# Reading mutations in a minibinder for ferrous iron transport protein A

The target, ferrous iron transport protein A from Clostridiaceae: MSRLNDISAGNYVTVKDLFSNGMLRERMLALGLTKGARIEVVRHGPSGDPTVYNIRGAMIALRKEEASLISVVPSKLTSIRDSAWVF

The starting binder, 93 residues long: SNDEWKKAAEAGEIQYIDIEDDPDDPDKYIITYPVKQLPGYRAEVTVDLFDVDPKDVTITQEEENGYLVTFVEIEKENAHFWVFKPKQIPLNQ

Predicted starting complex, target first:
């Protein structure tokens, strides 16, 4: 099972599950890290941490320890309609 | 570096963000987020740092080369869970 921290910049994934608890979980949900959400892995910081993700047009930073609590599956664009699905 | 976002802007790339060590302070990052200003609109960027004390953060913005560029200088221990949300506001308001 892949975790979000294992995914390199330039790739897209879809959230499968969250394993966070308490306030950390509440913040992840508020950021839109919900099952089925599409995430672009945008850029790694110096020394590989934190990593910047794009979720619905917002740029969000997570550390490896935080991202490791999010299981993901690969996602890809399947058509021109999928590539235009933001509109 | 700051030079990377300028090269991306010159190449017409819309989405770029950078996070680098602060050259003047080893305990801080500098985050650079350029947003293109569309004709007929003004760009805005909302920055949410959650529980970070505002006095521990420096946020500045400048307009350069048709972009609104947001700079955030923040302690490395606080540099997670930050959120940038870009928005384009029609000028006829």
């Amino acid at each position: 099972m892949s975790r979000l921290n294992d995914i390199s910049a330039g790739n897209y994934v879809t959230v499968k599950d969250l394993f966070s608890n308490g306030m950390l979980r509440e913040r992840m949900l508020a950021l839109g890290l919900t099952k089925g959400a599409r995430i672009e892995v945008v850029r790694h910081g110096p020394s590989g941490d934190p990593t910047v993700y794009n979720i619905r047009g917002a740029m969000i930073a997570l550390r490896k320890e935080e991202a490791s609590l999010i299981s993901v599956v690969p996602s890809k664009l399947t058509s021109i309609r999928d590539s235009a699905w933001v509109f | 570096s700051n030079d990377e976002w300028k090269k991306a802007a010159e190449a017409g790339e819309i989405q770029y963000i950078d996070i680098e060590d602060d050259p003047d302070d080893p305990d801080k990052y500098i985050i650079t987020y350029p947003v293109k200003q569309l004709p007929g609109y003004r760009a805005e960027v909302t920055v949410d740092l959650f529980d970070v004390d505002p006095k521990d953060v420096t946020i500045t913005q400048e307009e350069e080369n048709g972009y609104l560029v947001t700079f955030v200088e923040i302690e490395k221990e606080n540099a997670h869970f930050w959120v940038f949300k870009p928005k384009q506001i029609p000028l006829n308001q």

The target site centres on a strand running through Met59 and Ala61, whose backbone pairs with the binder's sixth strand. Around it, the target offers nonpolar Leu24, Leu31, Pro46, Pro50, Val52 and Leu62, and charged Arg27, Arg43, Arg63 and Glu66.

All structures and outcomes here are computed predictions, unconfirmed by experiment. Each mutant is built on and compared with the reference, the best design so far. Residues belong to the binder unless marked as the target's.

## Phenylalanine in place of Tyr33

Problem: What follows when this second-strand ring loses its hydroxyl?

Solution: Predicted binding is essentially unchanged. Either ring rests against target Met59, suggesting that the hydroxyl adds little. The reference keeps tyrosine.

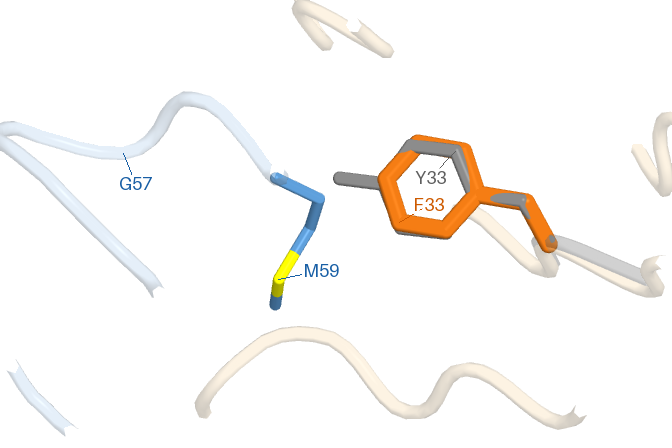
Phenylalanine (orange) in place of Tyr33 (gray), with target Gly57 and Met59 (blue). The close-ups each come from a single predicted structure, whose polar contacts are dashed; the text counts only contacts that most of the models share.

## Alanine in place of Glu4, tyrosine in place of Phe81

Problem: What comes of trimming a first-helix residue and giving a sixth-strand ring a hydroxyl?

Solution: Predicted affinity falls sharply, and the mutant cannot be reliably placed. Glu4 has no lasting contact, whereas Phe81 nestles among target Leu24, Leu31 and Leu62. A hydroxyl may suit those leucines poorly, though neither mutation is tested alone.

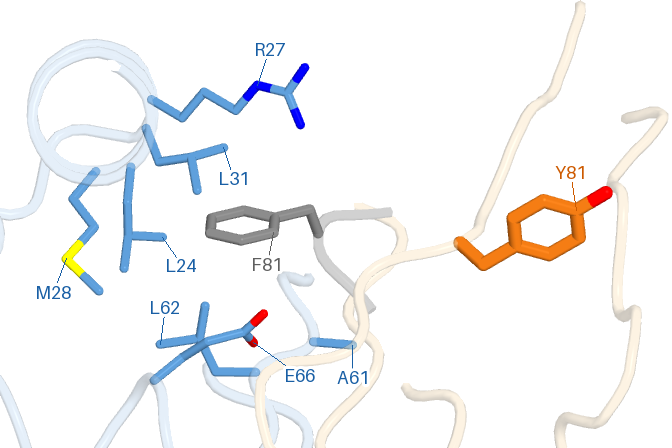
Tyrosine in place of Phe81, overlaid on the reference pose, with target Leu24, Leu31 and Leu62.

## Glutamine in place of Tyr29, tryptophan in place of Phe81

Problem: What if one strand loses a ring while another gets a larger one?

Solution: Computed binding goes far down, leaving no dependable pose. Tyr29 lies against target Pro46 and Pro50 and hydrogen-bonds to the backbone of target Asp49. Losing it, crowding position 81, or both could be responsible.

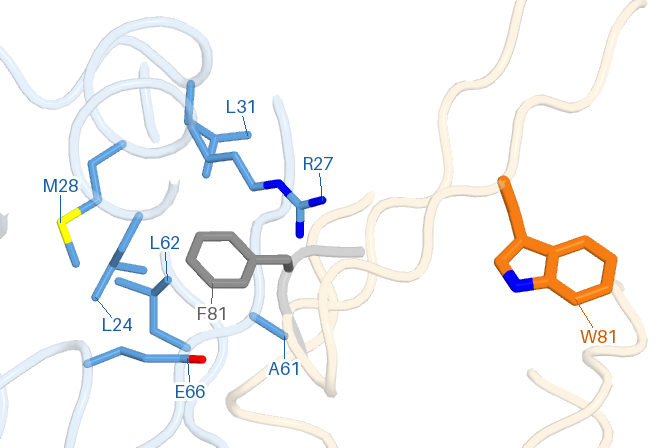
Tryptophan in place of Phe81, overlaid on the reference pose, with target Leu24, Arg27 and Leu62.

## Phenylalanine in place of His80

Problem: How does a nonpolar ring fare in this loop?

Solution: Predicted binding is greatly reduced, and the pose becomes uncertain. His80 touches target Arg63 and hydrogen-bonds to target Glu66. Phenylalanine cannot make that bond and probably suits these charged neighbours less well.

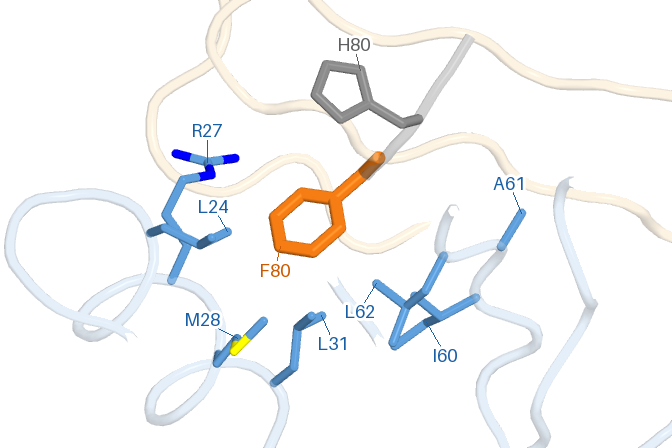
Phenylalanine in place of His80, with target Leu24, Arg27, Leu31 and Leu62.

## Glutamine in place of Ala11, isoleucine in place of Phe81

Problem: What do a polar helix residue and a branched strand residue do together?

Solution: Predicted affinity rises, and this mutant becomes the reference. Position 11 has no stable contact either way. Ile81 keeps target Leu62 and Glu66 but gives up target Leu24, Arg27, Leu31 and the backbone bond to target Ala61; His80 also lets go of target Glu66. These losses do not explain the gain, though isoleucine's preference for strands might contribute.

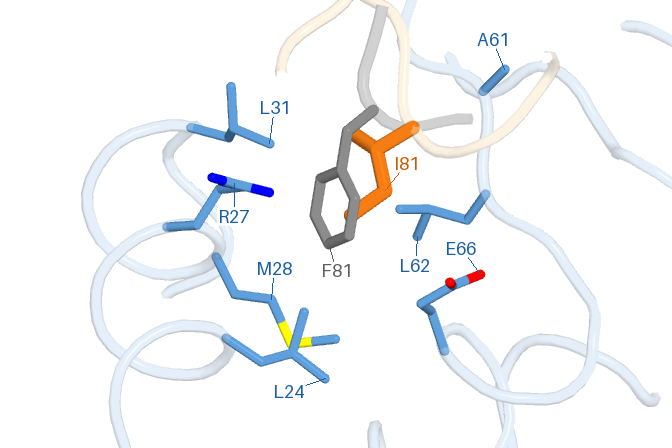
Isoleucine in place of Phe81, with target Leu24, Leu62 and Glu66.

## Glutamine in place of Ile81

Problem: What does an amide do at this strand position?

Solution: Computed binding goes down steeply, with no trustworthy pose. Isoleucine meets target Leu62 and Glu66, and since phenylalanine also fits here, the position seems to need a nonpolar side chain.

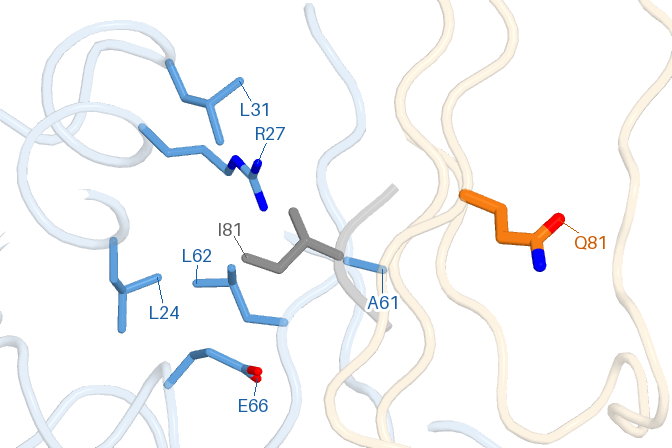
Glutamine in place of Ile81, overlaid on the reference pose, with target Leu62 and Glu66.

## Alanine in place of Pro34

Problem: What happens when the second strand loses a proline?

Solution: Predicted binding is improved, and Ala34 joins the reference. Neither residue holds a target contact, although Asp18 now leans on target Arg43. Alanine restores a backbone NH, which may steady the binder's sheet.

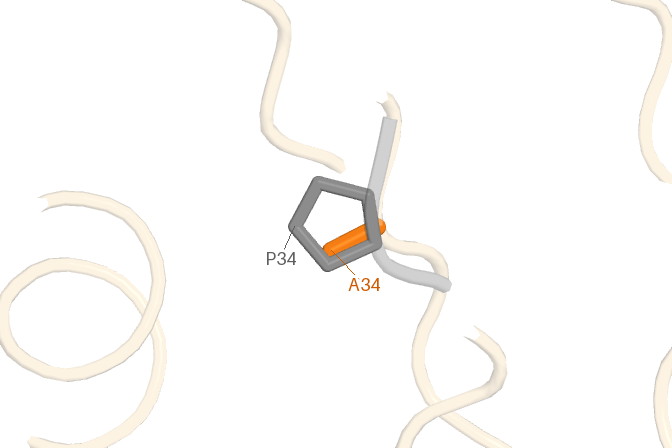
Alanine in place of Pro34, with no target residue near enough to show.

## Glutamate in place of Asp18

Problem: Does the length of this first-strand acid matter?

Solution: Predicted affinity holds about level, so Asp18 stays. Aspartate forms a salt bridge with target Arg43, which glutamate only grazes. A new hydrogen bond from the Ile17 backbone to that arginine may compensate.

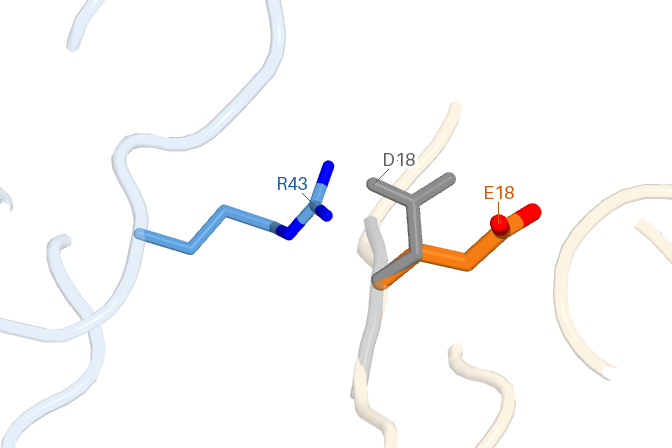
Glutamate in place of Asp18, with target Arg43.

## Phenylalanine in place of Ile19, arginine in place of Phe84

Problem: What results from adding bulk to the first strand and charge to the sixth?

Solution: Predicted affinity falls a long way, and no reliable pose emerges. Ile19 fits against target Gly45, Pro46, Pro50 and Val52, where a ring may be too large. Phe84 bonds backbone to backbone with target Met59, a pairing that arginine could disturb indirectly.

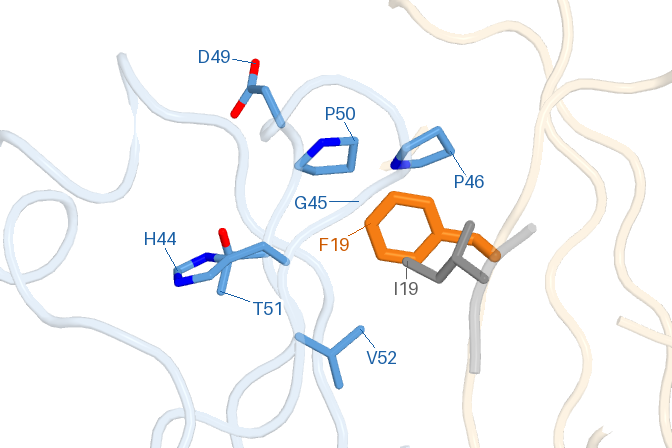
Phenylalanine in place of Ile19, with target Gly45, Pro46, Pro50 and Val52.

## Lysine in place of Ile14, threonine in place of Lys85

Problem: What if a loop gains a positive charge while the sixth strand loses one?

Solution: Computed binding stays much the same, and neither mutation is kept. Position 14 has no persistent contact, and either residue at 85 merely brushes target Ala58.

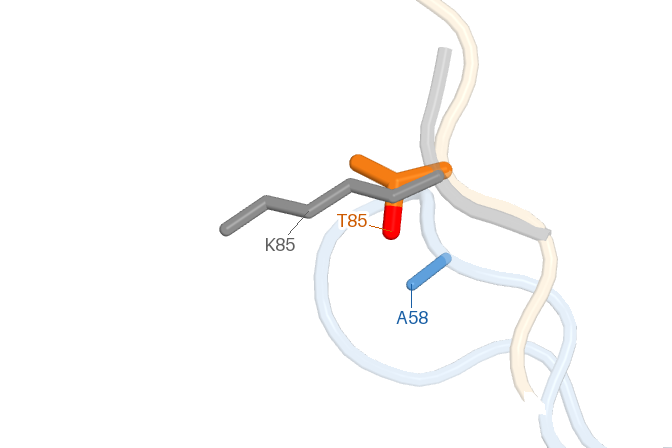
Threonine in place of Lys85, with target Ala58.

## Histidine in place of Glu4, glutamate in place of Tyr16

Problem: What follows when an acid leaves the first helix and another enters the first strand?

Solution: Predicted binding is much reduced, with the binder's placement unclear. Glu4 has no regular partner and Tyr16 only skims target Arg43, so the contacts do not explain this.

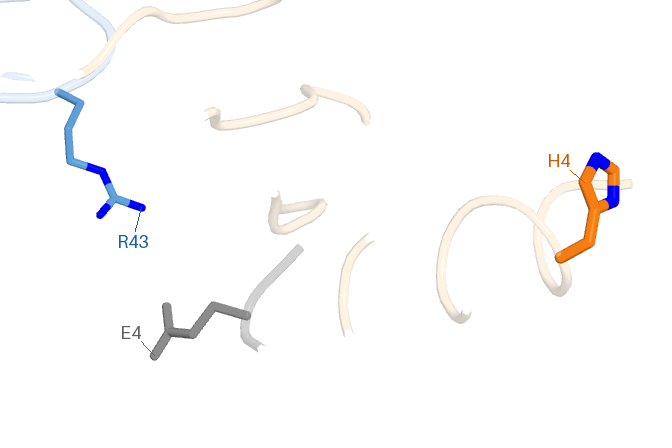
Histidine in place of Glu4, overlaid on the reference pose, with target Arg43.

## Tryptophan in place of Asp18, aspartate in place of Phe84

Problem: How does the binder respond when one strand trades acid for ring and another does the reverse?

Solution: Computed binding goes down markedly, and the pose shifts. Trp18 touches target Arg43 without a salt bridge, while Asp84 loses the backbone bond to target Met59. Ile81 also leaves target Leu62, although His80 regains target Glu66. Weakened strand pairing is a plausible cause, but either mutation could be responsible.

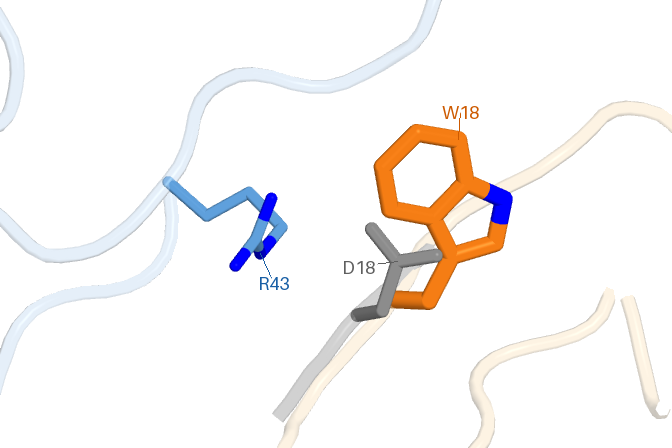
Tryptophan in place of Asp18, with target Arg43.

## Valine in place of Lys76, threonine in place of Ala79

Problem: What do branched side chains do in the loop before the sixth strand?

Solution: Predicted affinity falls heavily, without a credible pose. Both original residues hydrogen-bond to target Arg63 through their backbones. Branching close to the backbone may disfavor the loop shape that allows this.

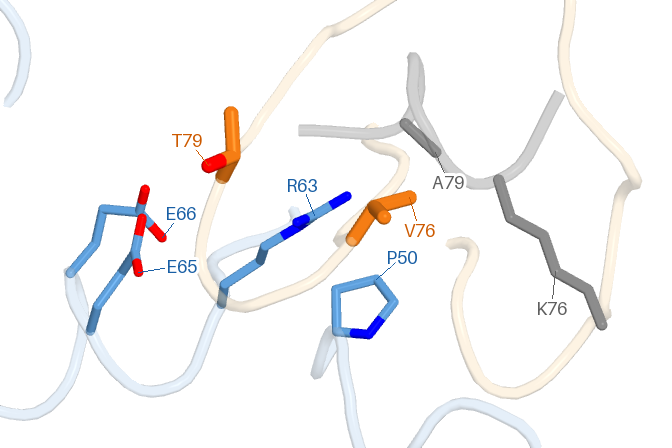
Valine in place of Lys76 and threonine in place of Ala79, overlaid on the reference pose, with target Arg63, Glu65 and Glu66.

## Serine in place of Asn78, threonine in place of Lys85

Problem: What comes of small hydroxyl side chains in that loop and the following strand?

Solution: Computed binding goes up, and both mutations enter the reference. Position 78 still has no steady contact, position 85 still just grazes target Ala58, and Asp18 loses its salt bridge to target Arg43. The contacts leave the gain unexplained.

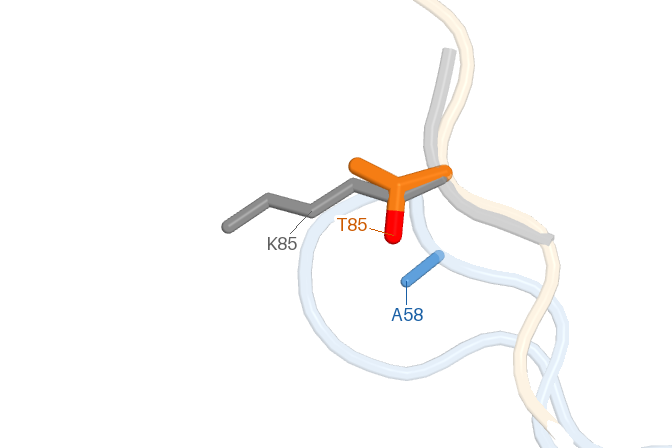
Threonine in place of Lys85, beside target Ala58.

## Glutamate in place of Tyr33, tyrosine in place of Glu77

Problem: What if a strand tyrosine and a loop glutamate trade places?

Solution: Predicted binding is severely reduced, and the pose is unresolved. Glu77 hardly reaches target Arg63, but Tyr33 covers target Met59. Tyrosine and phenylalanine both serve there, so replacing the ring with a charge may be the costlier change.

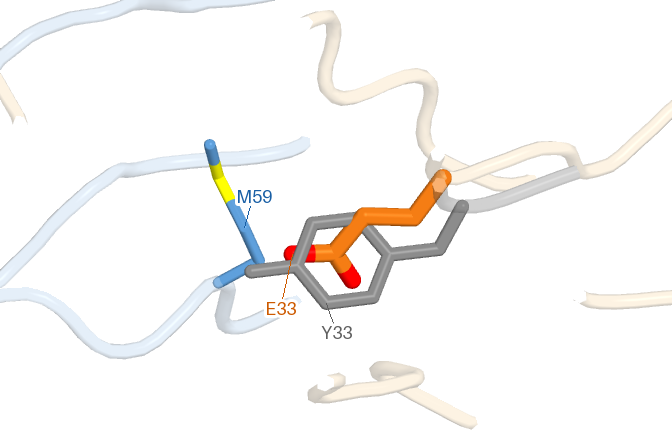
Glutamate in place of Tyr33, overlaid on the reference pose, with target Met59.

## Glutamate in place of Ala79, phenylalanine in place of Trp82

Problem: How do a loop acid and a smaller sixth-strand ring fare?

Solution: Predicted affinity falls substantially. Phe82 retains tryptophan's backbone bond and packing with target Ala61 but no longer reaches target Val52. Positions 79 and 80 also lose touch with target Arg63, so either mutation may contribute.

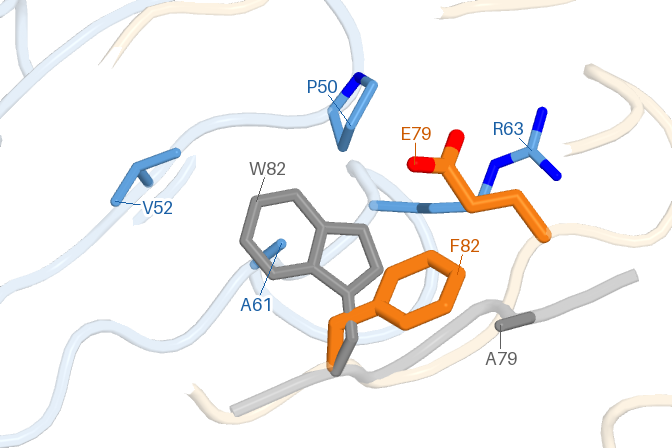
Glutamate in place of Ala79 and phenylalanine in place of Trp82, with target Val52, Ala61 and Arg63.

## Alanine in place of Tyr16, aspartate in place of Pro86

Problem: What happens when these strand residues at the interface rim change?

Solution: Computed binding goes far down. Position 16 loses a faint contact with target Arg43 and position 86 one with target Ala58, while Asp18 regains its salt bridge. Such modest changes explain little; the binder's own fold may be affected.

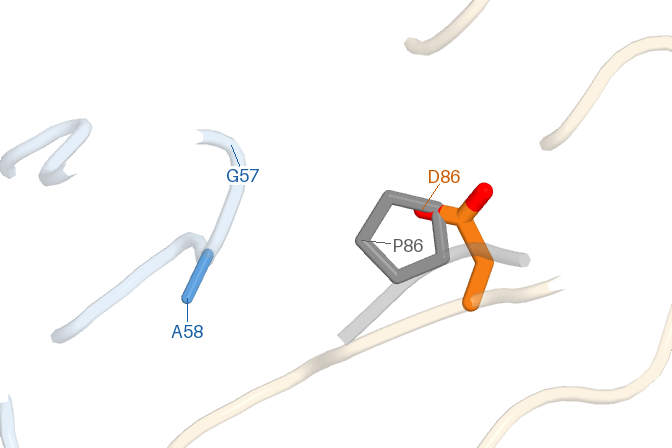
Aspartate in place of Pro86, with target Gly57 and Ala58.

## Glutamate in place of Ile19, tyrosine in place of Ile81

Problem: What if these strand isoleucines become an acid and a polar ring?

Solution: Predicted binding is sharply reduced, with no convincing pose. Ile19 sits against target Pro46 and Pro50, and Ile81 against target Leu62 and Glu66. Both replacements bring polar groups to largely nonpolar surfaces, which probably costs packing.

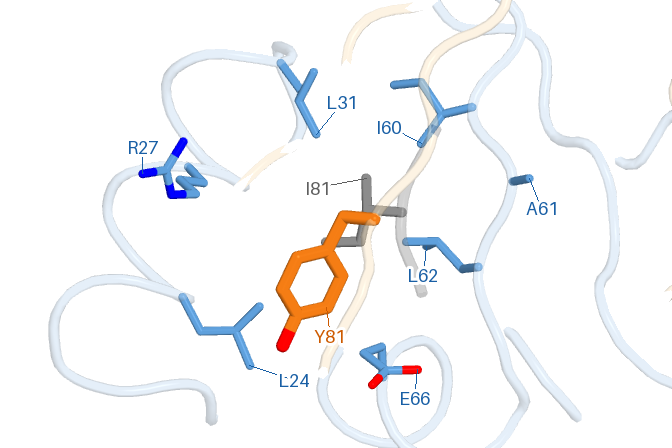
Tyrosine in place of Ile81, with target Leu31, Leu62 and Glu66.

## The final design and what the target wants

The best design carries Gln11, Ala34, Ser78, Ile81 and Thr85, and its predicted binding is greatly improved over the start, with a confidently modelled interface.

Final sequence: SNDEWKKAAEQGEIQYIDIEDDPDDPDKYIITYAVKQLPGYRAEVTVDLFDVDPKDVTITQEEENGYLVTFVEIEKESAHIWVFTPKQIPLNQ

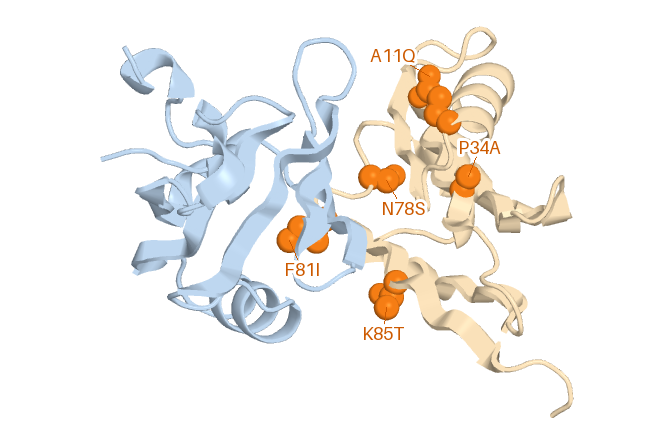
The final complex, with the target pale blue, the binder pale orange and side chains that differ from the start as orange spheres.

The predictions favor a binder strand whose backbone pairs with target Ala61 and Met59 through Trp82 and Phe84. Nonpolar side chains surround this pairing: isoleucine at 81 against target Leu62, a large ring at 82 reaching target Val52, Val83 against target Leu31 and Ile60, and Ile17 and an aromatic residue at 33 over target Met59. Ile19 and Tyr29 cover target Pro46 and Pro50.

At the polar rim, the favored design keeps histidine at 80 by target Glu66, a loop backbone that bonds to target Arg63, and Asp51 paired with target Arg27. The salt bridge to target Arg43 appears dispensable. Away from the contacts, alanine is preferred to proline at 34.

The predictions most clearly disfavor glutamine at 81 and phenylalanine at 80. Less certainly, because the mutations come in pairs, they argue against tyrosine or tryptophan at 81, charges at 19, 33 or 84, larger residues at 79, a smaller ring at 82, and removing Tyr16 or Tyr29.